# Nanobody changes at a strand edge of an SDR oxidoreductase

## The starting design

The starting design was a 119-residue nanobody modelled against a sequence from a Bradyrhizobium SDR family oxidoreductase. All structures and binding outcomes here were computed, not measured.

Target: AGSRSALEALVRLAAVELAKDGITVNAVSPGLIVKDKPSESRLSPEQIAATEALIPMRRRGRPEEVAEIIAFLASPKASYVTGQVWHVNGGLT

Starting nanobody: QVQLVESGGGLVQPGGSLRLSCAASGSGLSFDVSGWYRQAPGEQRESVASMYSDGKINYADSVKGRFTISRDNAKNTVALQMNSLKPEDTAVYYCHAVLLRGDIIARYWGQGTQVTVSS

Predicted starting complex, target first:
Amino acid sequence: AGSRSALEALVRLAAVELAKDGITVNAVSPGLIVKDKPSESRLSPEQIAATEALIPMRRRGRPEEVAEIIAFLASPKASYVTGQVWHVNGGLT
Amino acid sequence: QVQLVESGGGLVQPGGSLRLSCAASGSGLSFDVSGWYRQAPGEQRESVASMYSDGKINYADSVKGRFTISRDNAKNTVALQMNSLKPEDTAVYYCHAVLLRGDIIARYWGQGTQVTVSS
Repeated sequence: AGSRSALEALVRLAAVELAKDGITVNAVSPGLIVKDKPSESRLSPEQIAATEALIPMRRRGRPEEVAEIIAFLASPKASYVTGQVWHVNGGLT
Repeated sequence: QVQLVESGGGLVQPGGSLRLSCAASGSGLSFDVSGWYRQAPGEQRESVASMYSDGKINYADSVKGRFTISRDNAKNTVALQMNSLKPEDTAVYYCHAVLLRGDIIARYWGQGTQVTVSS
């Protein structure tokens, strides 16, 4: 909670300071994301099922789902989005 | 604070070449994505070429084989070599950079440089 509040404050302050220069500053806060490499997973099938049951969308996110949001925020299409922390977490928080 | 400054634009005949350069002022930043966008009058800004920090490069289909993006990390510059230029390449070309640090995304633009391809 404290670290999340600090991130939000930092992003807002940086965005406000830099906005007149045409710079946008945002953050993406991913939830529980499927690992790209199976060897990096430490969860059993039962642990995965329990984890996914906690998520409102009933699944973990995919890395490409987070990457698309980052790409959008970095693009000209997001020209009026600055100072935001976007949670990409399937409703978990 | 970081500023992106483009140079190398100008007027050129069809079939000609130009080399655009983009310098990042400000100390020590290593961008995770660098590249070029362009915007013709009345059109939306479109991606032309992008270079990622791992060396991956993407080009728009309309410029593939004619344009080459390159980077000089020592000088913190990115360049766009534009060969076989066509009138439809006429646009303002913008340098683009993205800094990713942990969860934070900072997106930077240059002021643009005009490229005009006309006889």

Numbering runs sequentially along each chain, not by an antibody scheme.

The binder's CDR3 lay along a target strand, with Asp103, Ile105 and Arg107 forming backbone hydrogen bonds to the target's Val28, Asn26 and Thr24. Ile104 packed against the target's helical Leu7, Leu10 and Val11, and Ile105 against its helical Ile70, Leu73 and Ala74. Framework residues Tyr37 and Trp109 rested on target Pro76.

## D103E/R107A

Beyond their backbone bonds, Asp103 touched nothing, while Arg107 packed on target Thr24 and Ala74 and hydrogen-bonded to the Ser75 backbone. Following D103E/R107A, the target was predicted to be bound better, and this became the working design. Both strand bonds survived, Glu103 reached target Leu7, and Ala107 still met Ala74. Arginine's extra contacts seemed dispensable.

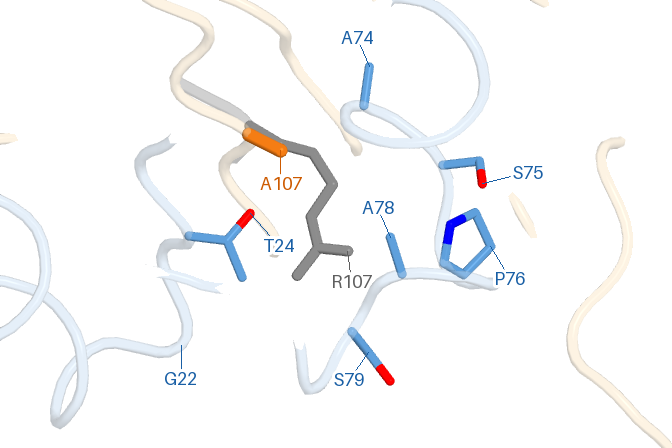
R107A near target Thr24, Ala74 and Ser75, with the old side chain gray, the new one orange and the target blue. Each close-up shows one of several predicted models, with close polar atoms joined by dashes; some don't hold up in repeat predictions, and the text doesn't count them.

## D32I/V98G

Asp32 in CDR1 had no steady contact, and Val98 in CDR3 packed on target Ala74. For this mutant, predicted binding deteriorated sharply. No reliable pose emerged. Glycine may have left a gap or loosened the loop in this setting.

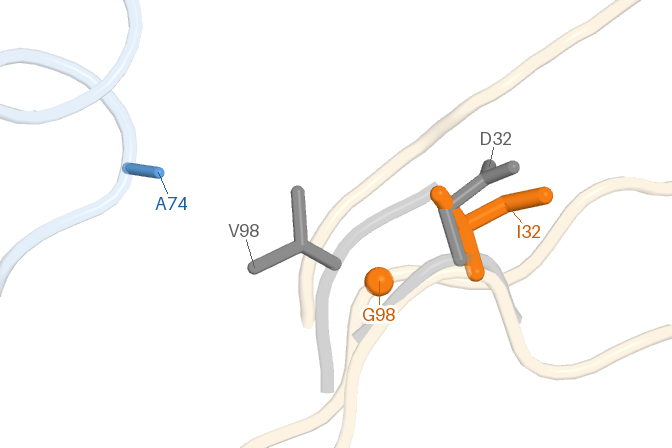
D32I/V98G laid onto the earlier pose, beside target Ala74.

## V98F/I105L

Val98 met target Ala74, while Ile105 covered Ile70, Leu73 and Ala74. V98F/I105L made for a much worse predicted binder. The model could not place it confidently. Phenylalanine may have crowded Ala74, or leucine may have suited the strand less than beta-branched isoleucine.

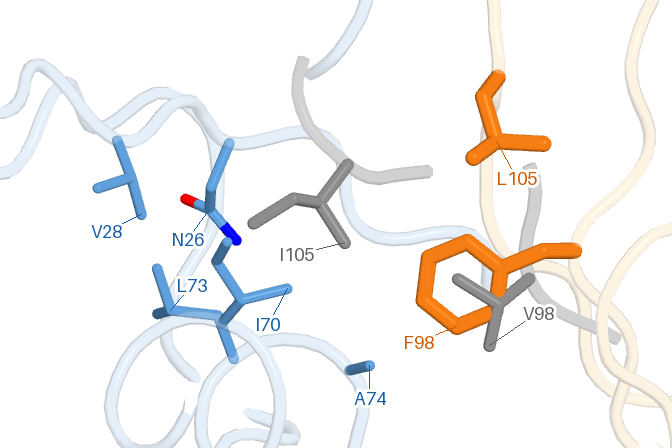
V98F/I105L laid onto the earlier pose, near target Ile70, Leu73 and Ala74.

## I104T/Y108H

Ile104 touched the target's Leu7, Leu10 and Val11, and Tyr108 its Ile23. This mutant's modelled grip was far looser than before. Its placement was uncertain, plausibly because both changes offered smaller, more polar groups to hydrophobic partners.

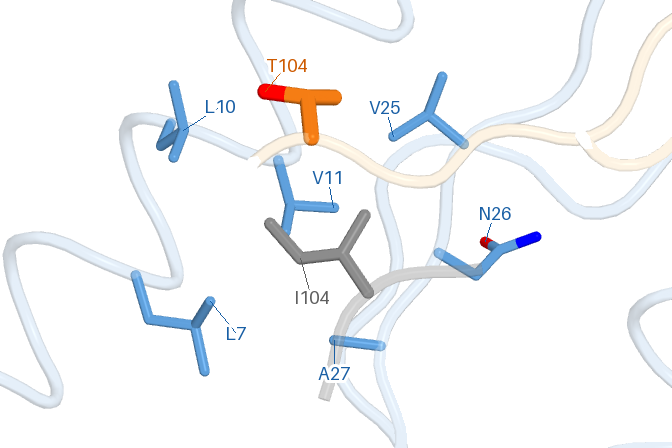
I104T laid onto the earlier pose, facing target Leu7, Leu10 and Val11.

## E103P/A107V

Glu103 packed on target Leu7 and Ala107 on target Ala74. Following E103P/A107V, the target was predicted to be bound far better, making this the working design. The new residues kept the same partners and backbone bonds, although Ile105 lost Ala74. Proline may have stiffened the loop and removed a charge beside Leu7, while valine favors strands; their contributions were not separated.

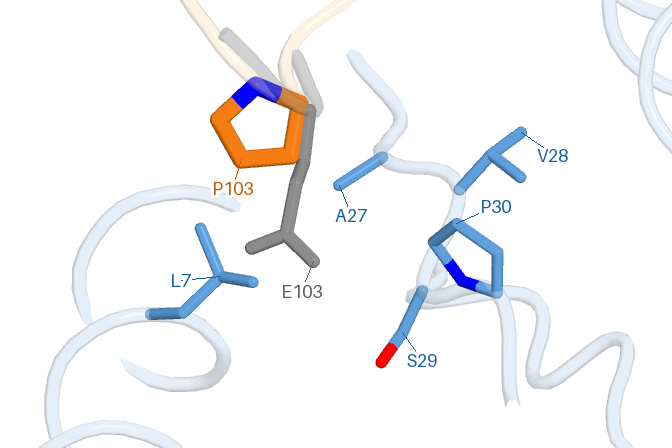
E103P beside target Leu7 and Val28.

## L29I/N58E/P103A/V107S

Leu29 in CDR1 and Asn58 in CDR2 had no steady contacts; Pro103 met target Leu7, and Val107 target Ala74. Binding probably deteriorated greatly. Ala103 lost Leu7, while Ser107 added a hydrogen bond to the Ala74 backbone, and positions 29 and 58 stayed clear. The added bond apparently could not offset lost packing or rigidity.

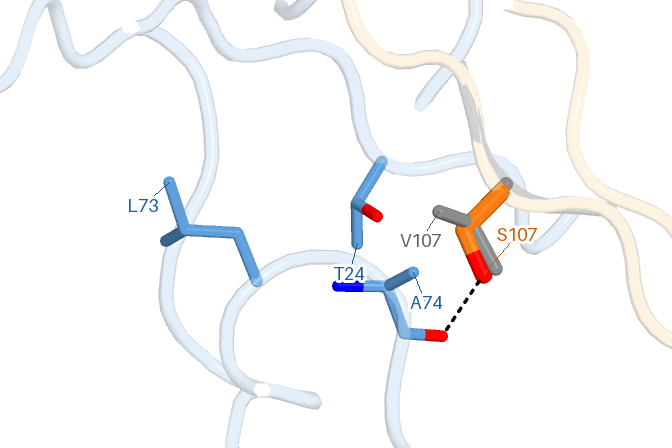
V107S near target Thr24, Leu73 and Ala74.

## D32I/V107A

Asp32 lay off the interface, and Val107 packed on target Ala74. D32I/V107A made for a much worse binder in the model. Ile32 found no partner, Ala107 kept valine's contacts, and Ile105 regained Ala74. These contacts did not explain the drop.

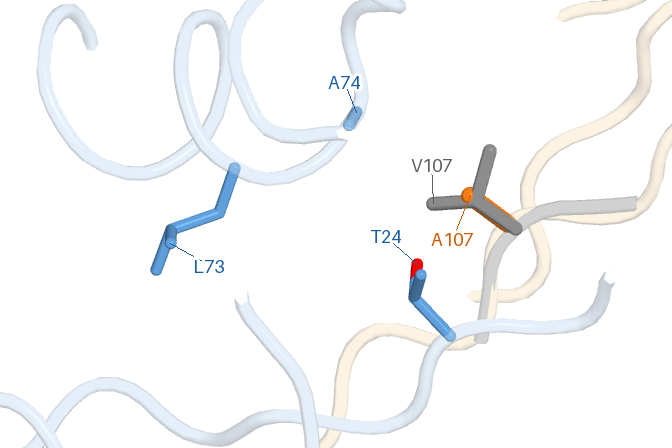
V107A beside target Thr24 and Ala74.

## V98G/V107A

Val98 now only grazed target Ala74, against which Val107 packed. The mutant's predicted grip was much looser. Both smaller residues kept their contacts, and the binder shifted: His96, Leu100 and Ile105 gained target Pro76, Ile70 and Ala74 respectively, while Arg45 left Pro76. Removing both valines may have left space poorly filled.

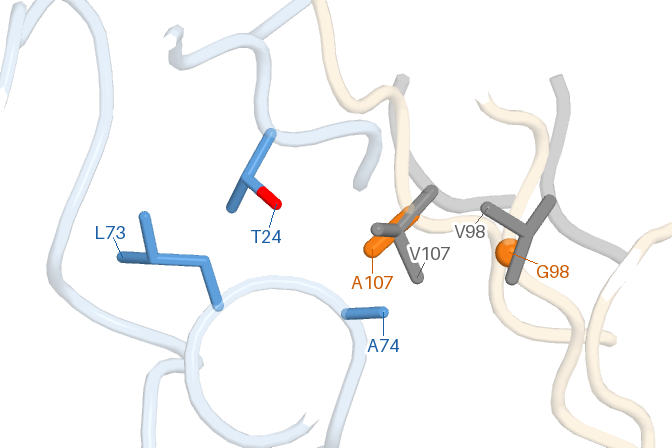
V98G/V107A near target Thr24, Leu73 and Ala74.

## I104P/Y108R

Ile104 lay on the target's Leu7, Leu10 and Val11, and Tyr108 on its Ile23. Following I104P/Y108R, the target was expected to be bound far worse. No convincing pose appeared. Proline could have distorted the paired strand, and arginine brought charge to a hydrophobic contact.

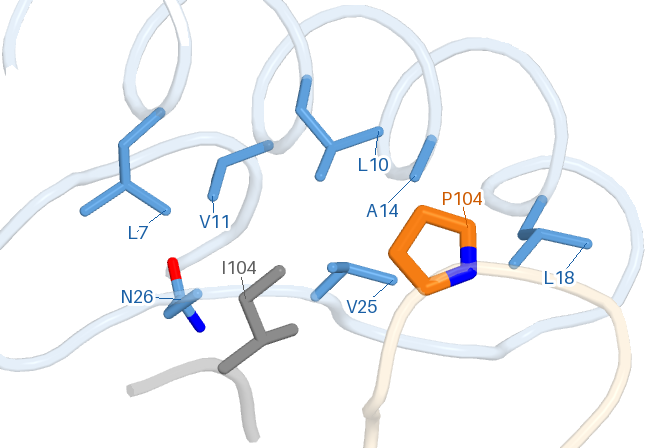
I104P laid onto the earlier pose, near target Leu7, Leu10 and Val11.

## I105Y/V107L

Ile105 packed on target Ile70 and Leu73, and Val107 on target Ala74. Predicted binding deteriorated steeply. Tyr105 traded Leu73 for Val28, Leu107 kept Ala74, and the binder's His96 lost its hydrogen bond to the Ala74 backbone. The larger side chains may have prevented close seating against the helix.

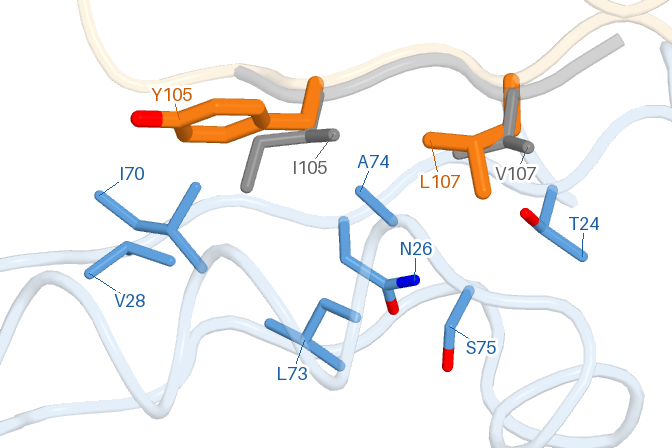
I105Y/V107L near target Val28, Ile70, Leu73 and Ala74.

## D32I/L100M

Neither Asp32 nor CDR3's Leu100 steadily touched the target. D32I/L100M made for a worse predicted binder. Met100 reached target Ile70, but Ile32 remained unengaged and Ile105 lost target Leu73. A peripheral contact may have come at the expense of a central one.

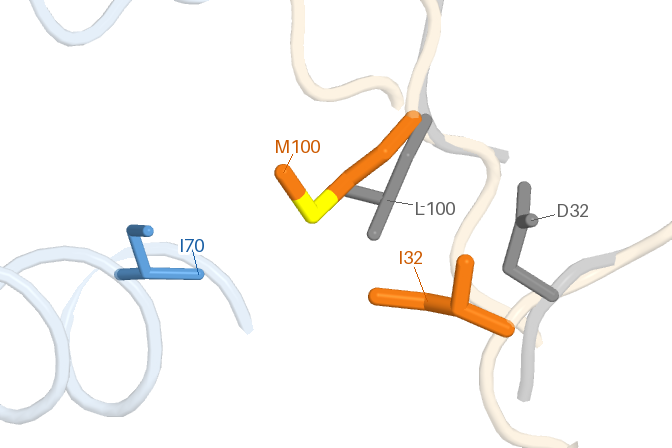
D32I/L100M with target Ile70.

## I105R/Y108A

Ile105 covered target Ile70 and Leu73, and Tyr108 target Ile23. The computed grip was far looser than before. Arg105 kept its backbone bond and Ile70 but lost Leu73, while Ala108 still touched Ile23. Charge on a hydrophobic patch and loss of the aromatic ring were both plausible costs.

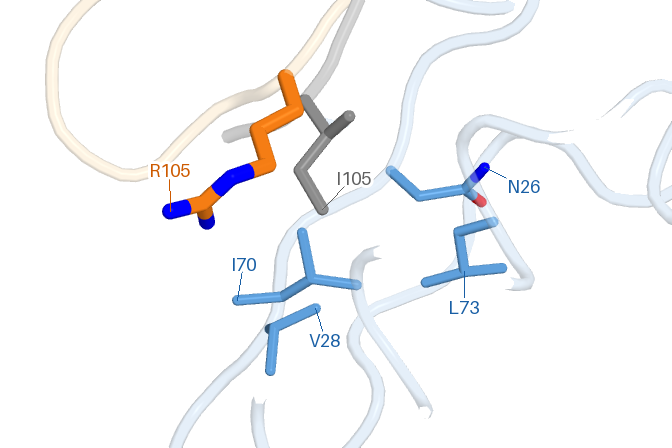
I105R near target Asn26, Ile70 and Leu73.

## P103D/I104V

Pro103 and Ile104 shared target Leu7, with Ile104 also reaching Leu10 and Val11. Following P103D/I104V, the target was predicted to be bound worse. Asp103 kept only its backbone bond, and Val104 merely brushed target Leu7, Val11 and the nearby strand. Both changes seemed to thin the hydrophobic packing.

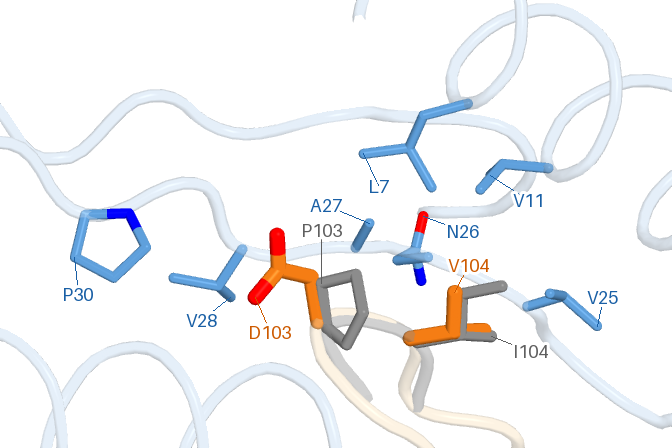
P103D/I104V near target Leu7, Val11 and Val28.

## L100F/P103S/I104V/V107S

Leu100 had no steady partner, Pro103 and Ile104 packed on the target's Leu7 helix, and Val107 met target Ala74. Binding probably deteriorated greatly. Phe100 reached target Ile70 and Ser107 hydrogen-bonded to the Ala74 backbone, but Ser103 lost Leu7 and Val104 made only glancing contacts. Again, additions elsewhere apparently failed to replace packing on that helix.

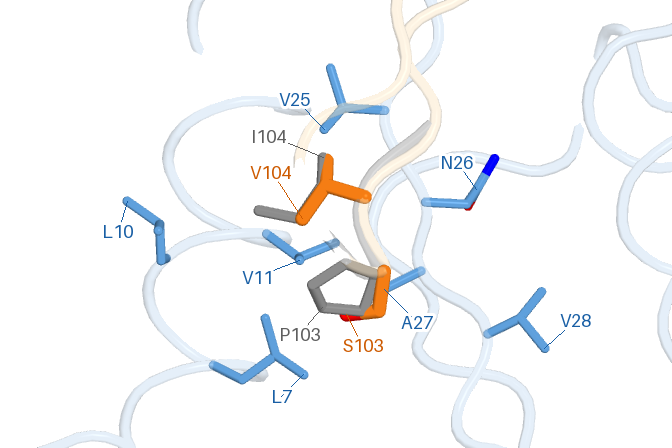
P103S/I104V near target Leu7, Leu10, Val11 and Val28.

## D32I/V98G/L100M/V107A

Asp32 and Leu100 lacked steady contacts, Val98 grazed target Ala74, and Val107 packed on it. Together, these changes made for a better predicted binder, which became the working design. Ile32 now packed on target Ile70 and Ala74, and Met100 on Ile70, while Ala107 kept only its backbone bond. The binder's Val33 gained Ala74, and His96 exchanged its hydrogen bond for packing on target Ser75 and Pro76.

Both D32I/L100M and V98G/V107A had lowered predicted binding separately. A likely reading is that the small residues let CDR1 approach the helix, which paid off only when Ile32 and Met100 were both there to pack.

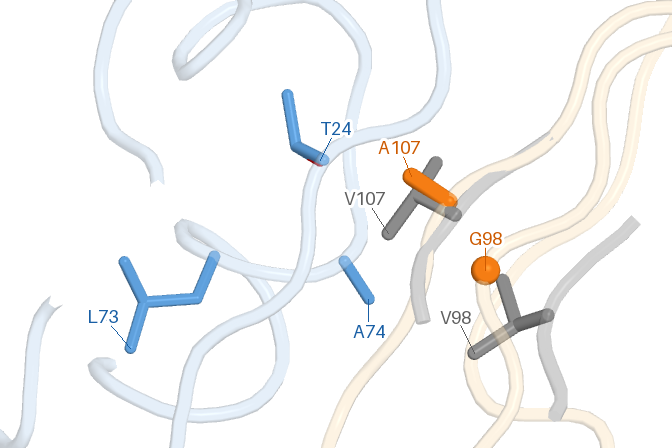
V98G/V107A near target Thr24, Leu73 and Ala74.

## H96V/A107Y

His96 packed on target Ser75 and Pro76, and Ala107 bonded to the target's Thr24 backbone. This mutant's predicted grip was much looser. Val96 made no steady contact, Tyr107 spread over Ala74, Ser75 and Pro76, and the binder's Trp109 lost Pro76. The tyrosine may have displaced better packing.

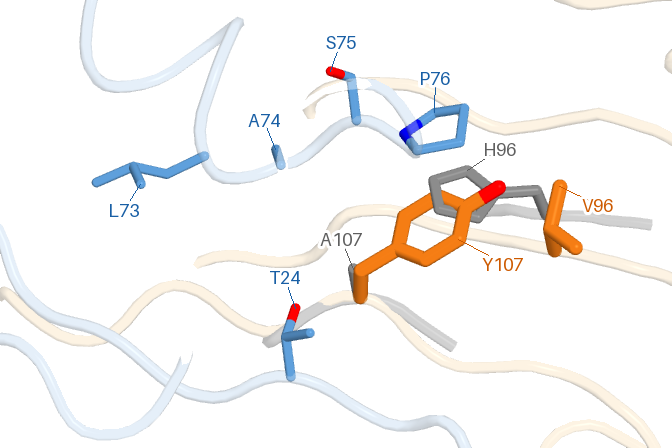
H96V/A107Y near target Ala74, Ser75 and Pro76.

## I32F/G98V

Ile32 packed on target Ile70 and Ala74, and Gly98 just touched Ala74. Following I32F/G98V, the target was expected to be bound far worse. Val98 packed on Ala74, but Phe32 and Val33 had no steady target contact, and His96 reverted to its earlier hydrogen bond. Added bulk seemingly pushed CDR1 away, consistent with a need for room at position 98.

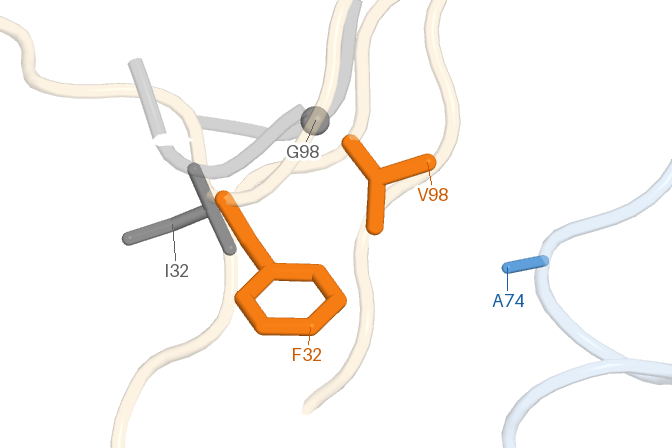
I32F/G98V beside target Ala74, with the old binder laid onto the new pose.

## What the predictions favor

The best design carried D32I/V98G/L100M/D103P/R107A relative to the start. It was predicted to bind far better, with a confidently modelled interface.

Final nanobody: QVQLVESGGGLVQPGGSLRLSCAASGSGLSFIVSGWYRQAPGEQRESVASMYSDGKINYADSVKGRFTISRDNAKNTVALQMNSLKPEDTAVYYCHAGLMRGPIIAAYWGQGTQVTVSS

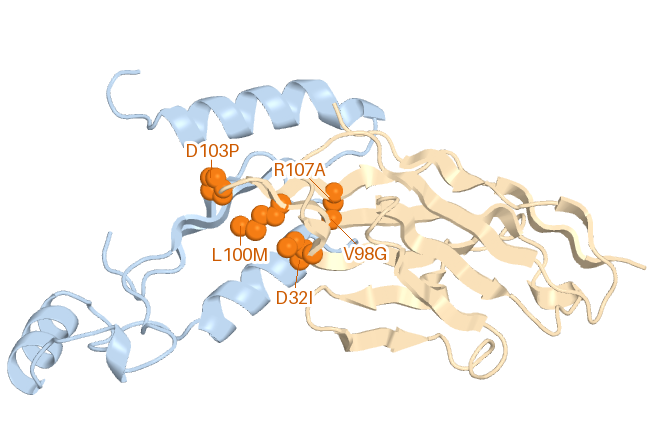
The final complex, with the target pale blue, the binder pale orange and side chains that differ from the start as orange spheres.

The predictions favored a CDR3 whose positions 103, 105 and 107 paired with the target's Val28, Asn26 and Thr24 backbone, flanked by close hydrophobic packing. On one side, Pro103 and Ile104 covered the target's Leu7 helix. On the other, Ile105 fitted target Ile70, Leu73 and Ala74, joined on that helix by Ile32, Val33 and Met100. Small residues at binder positions 98 and 107 were favored only together with Ile32 and Met100. Tyr108 covered target Ile23, while Tyr37, His96 and Trp109 surrounded target Pro76.

Every mutant replacing Ile104, Ile105 or Tyr108 fared worse in the predictions, though none changed one alone. The results also argued against giving up Pro103, placing leucine or tyrosine at 107, crowding target Ala74, or trading hydrophobic packing for an extra hydrogen bond.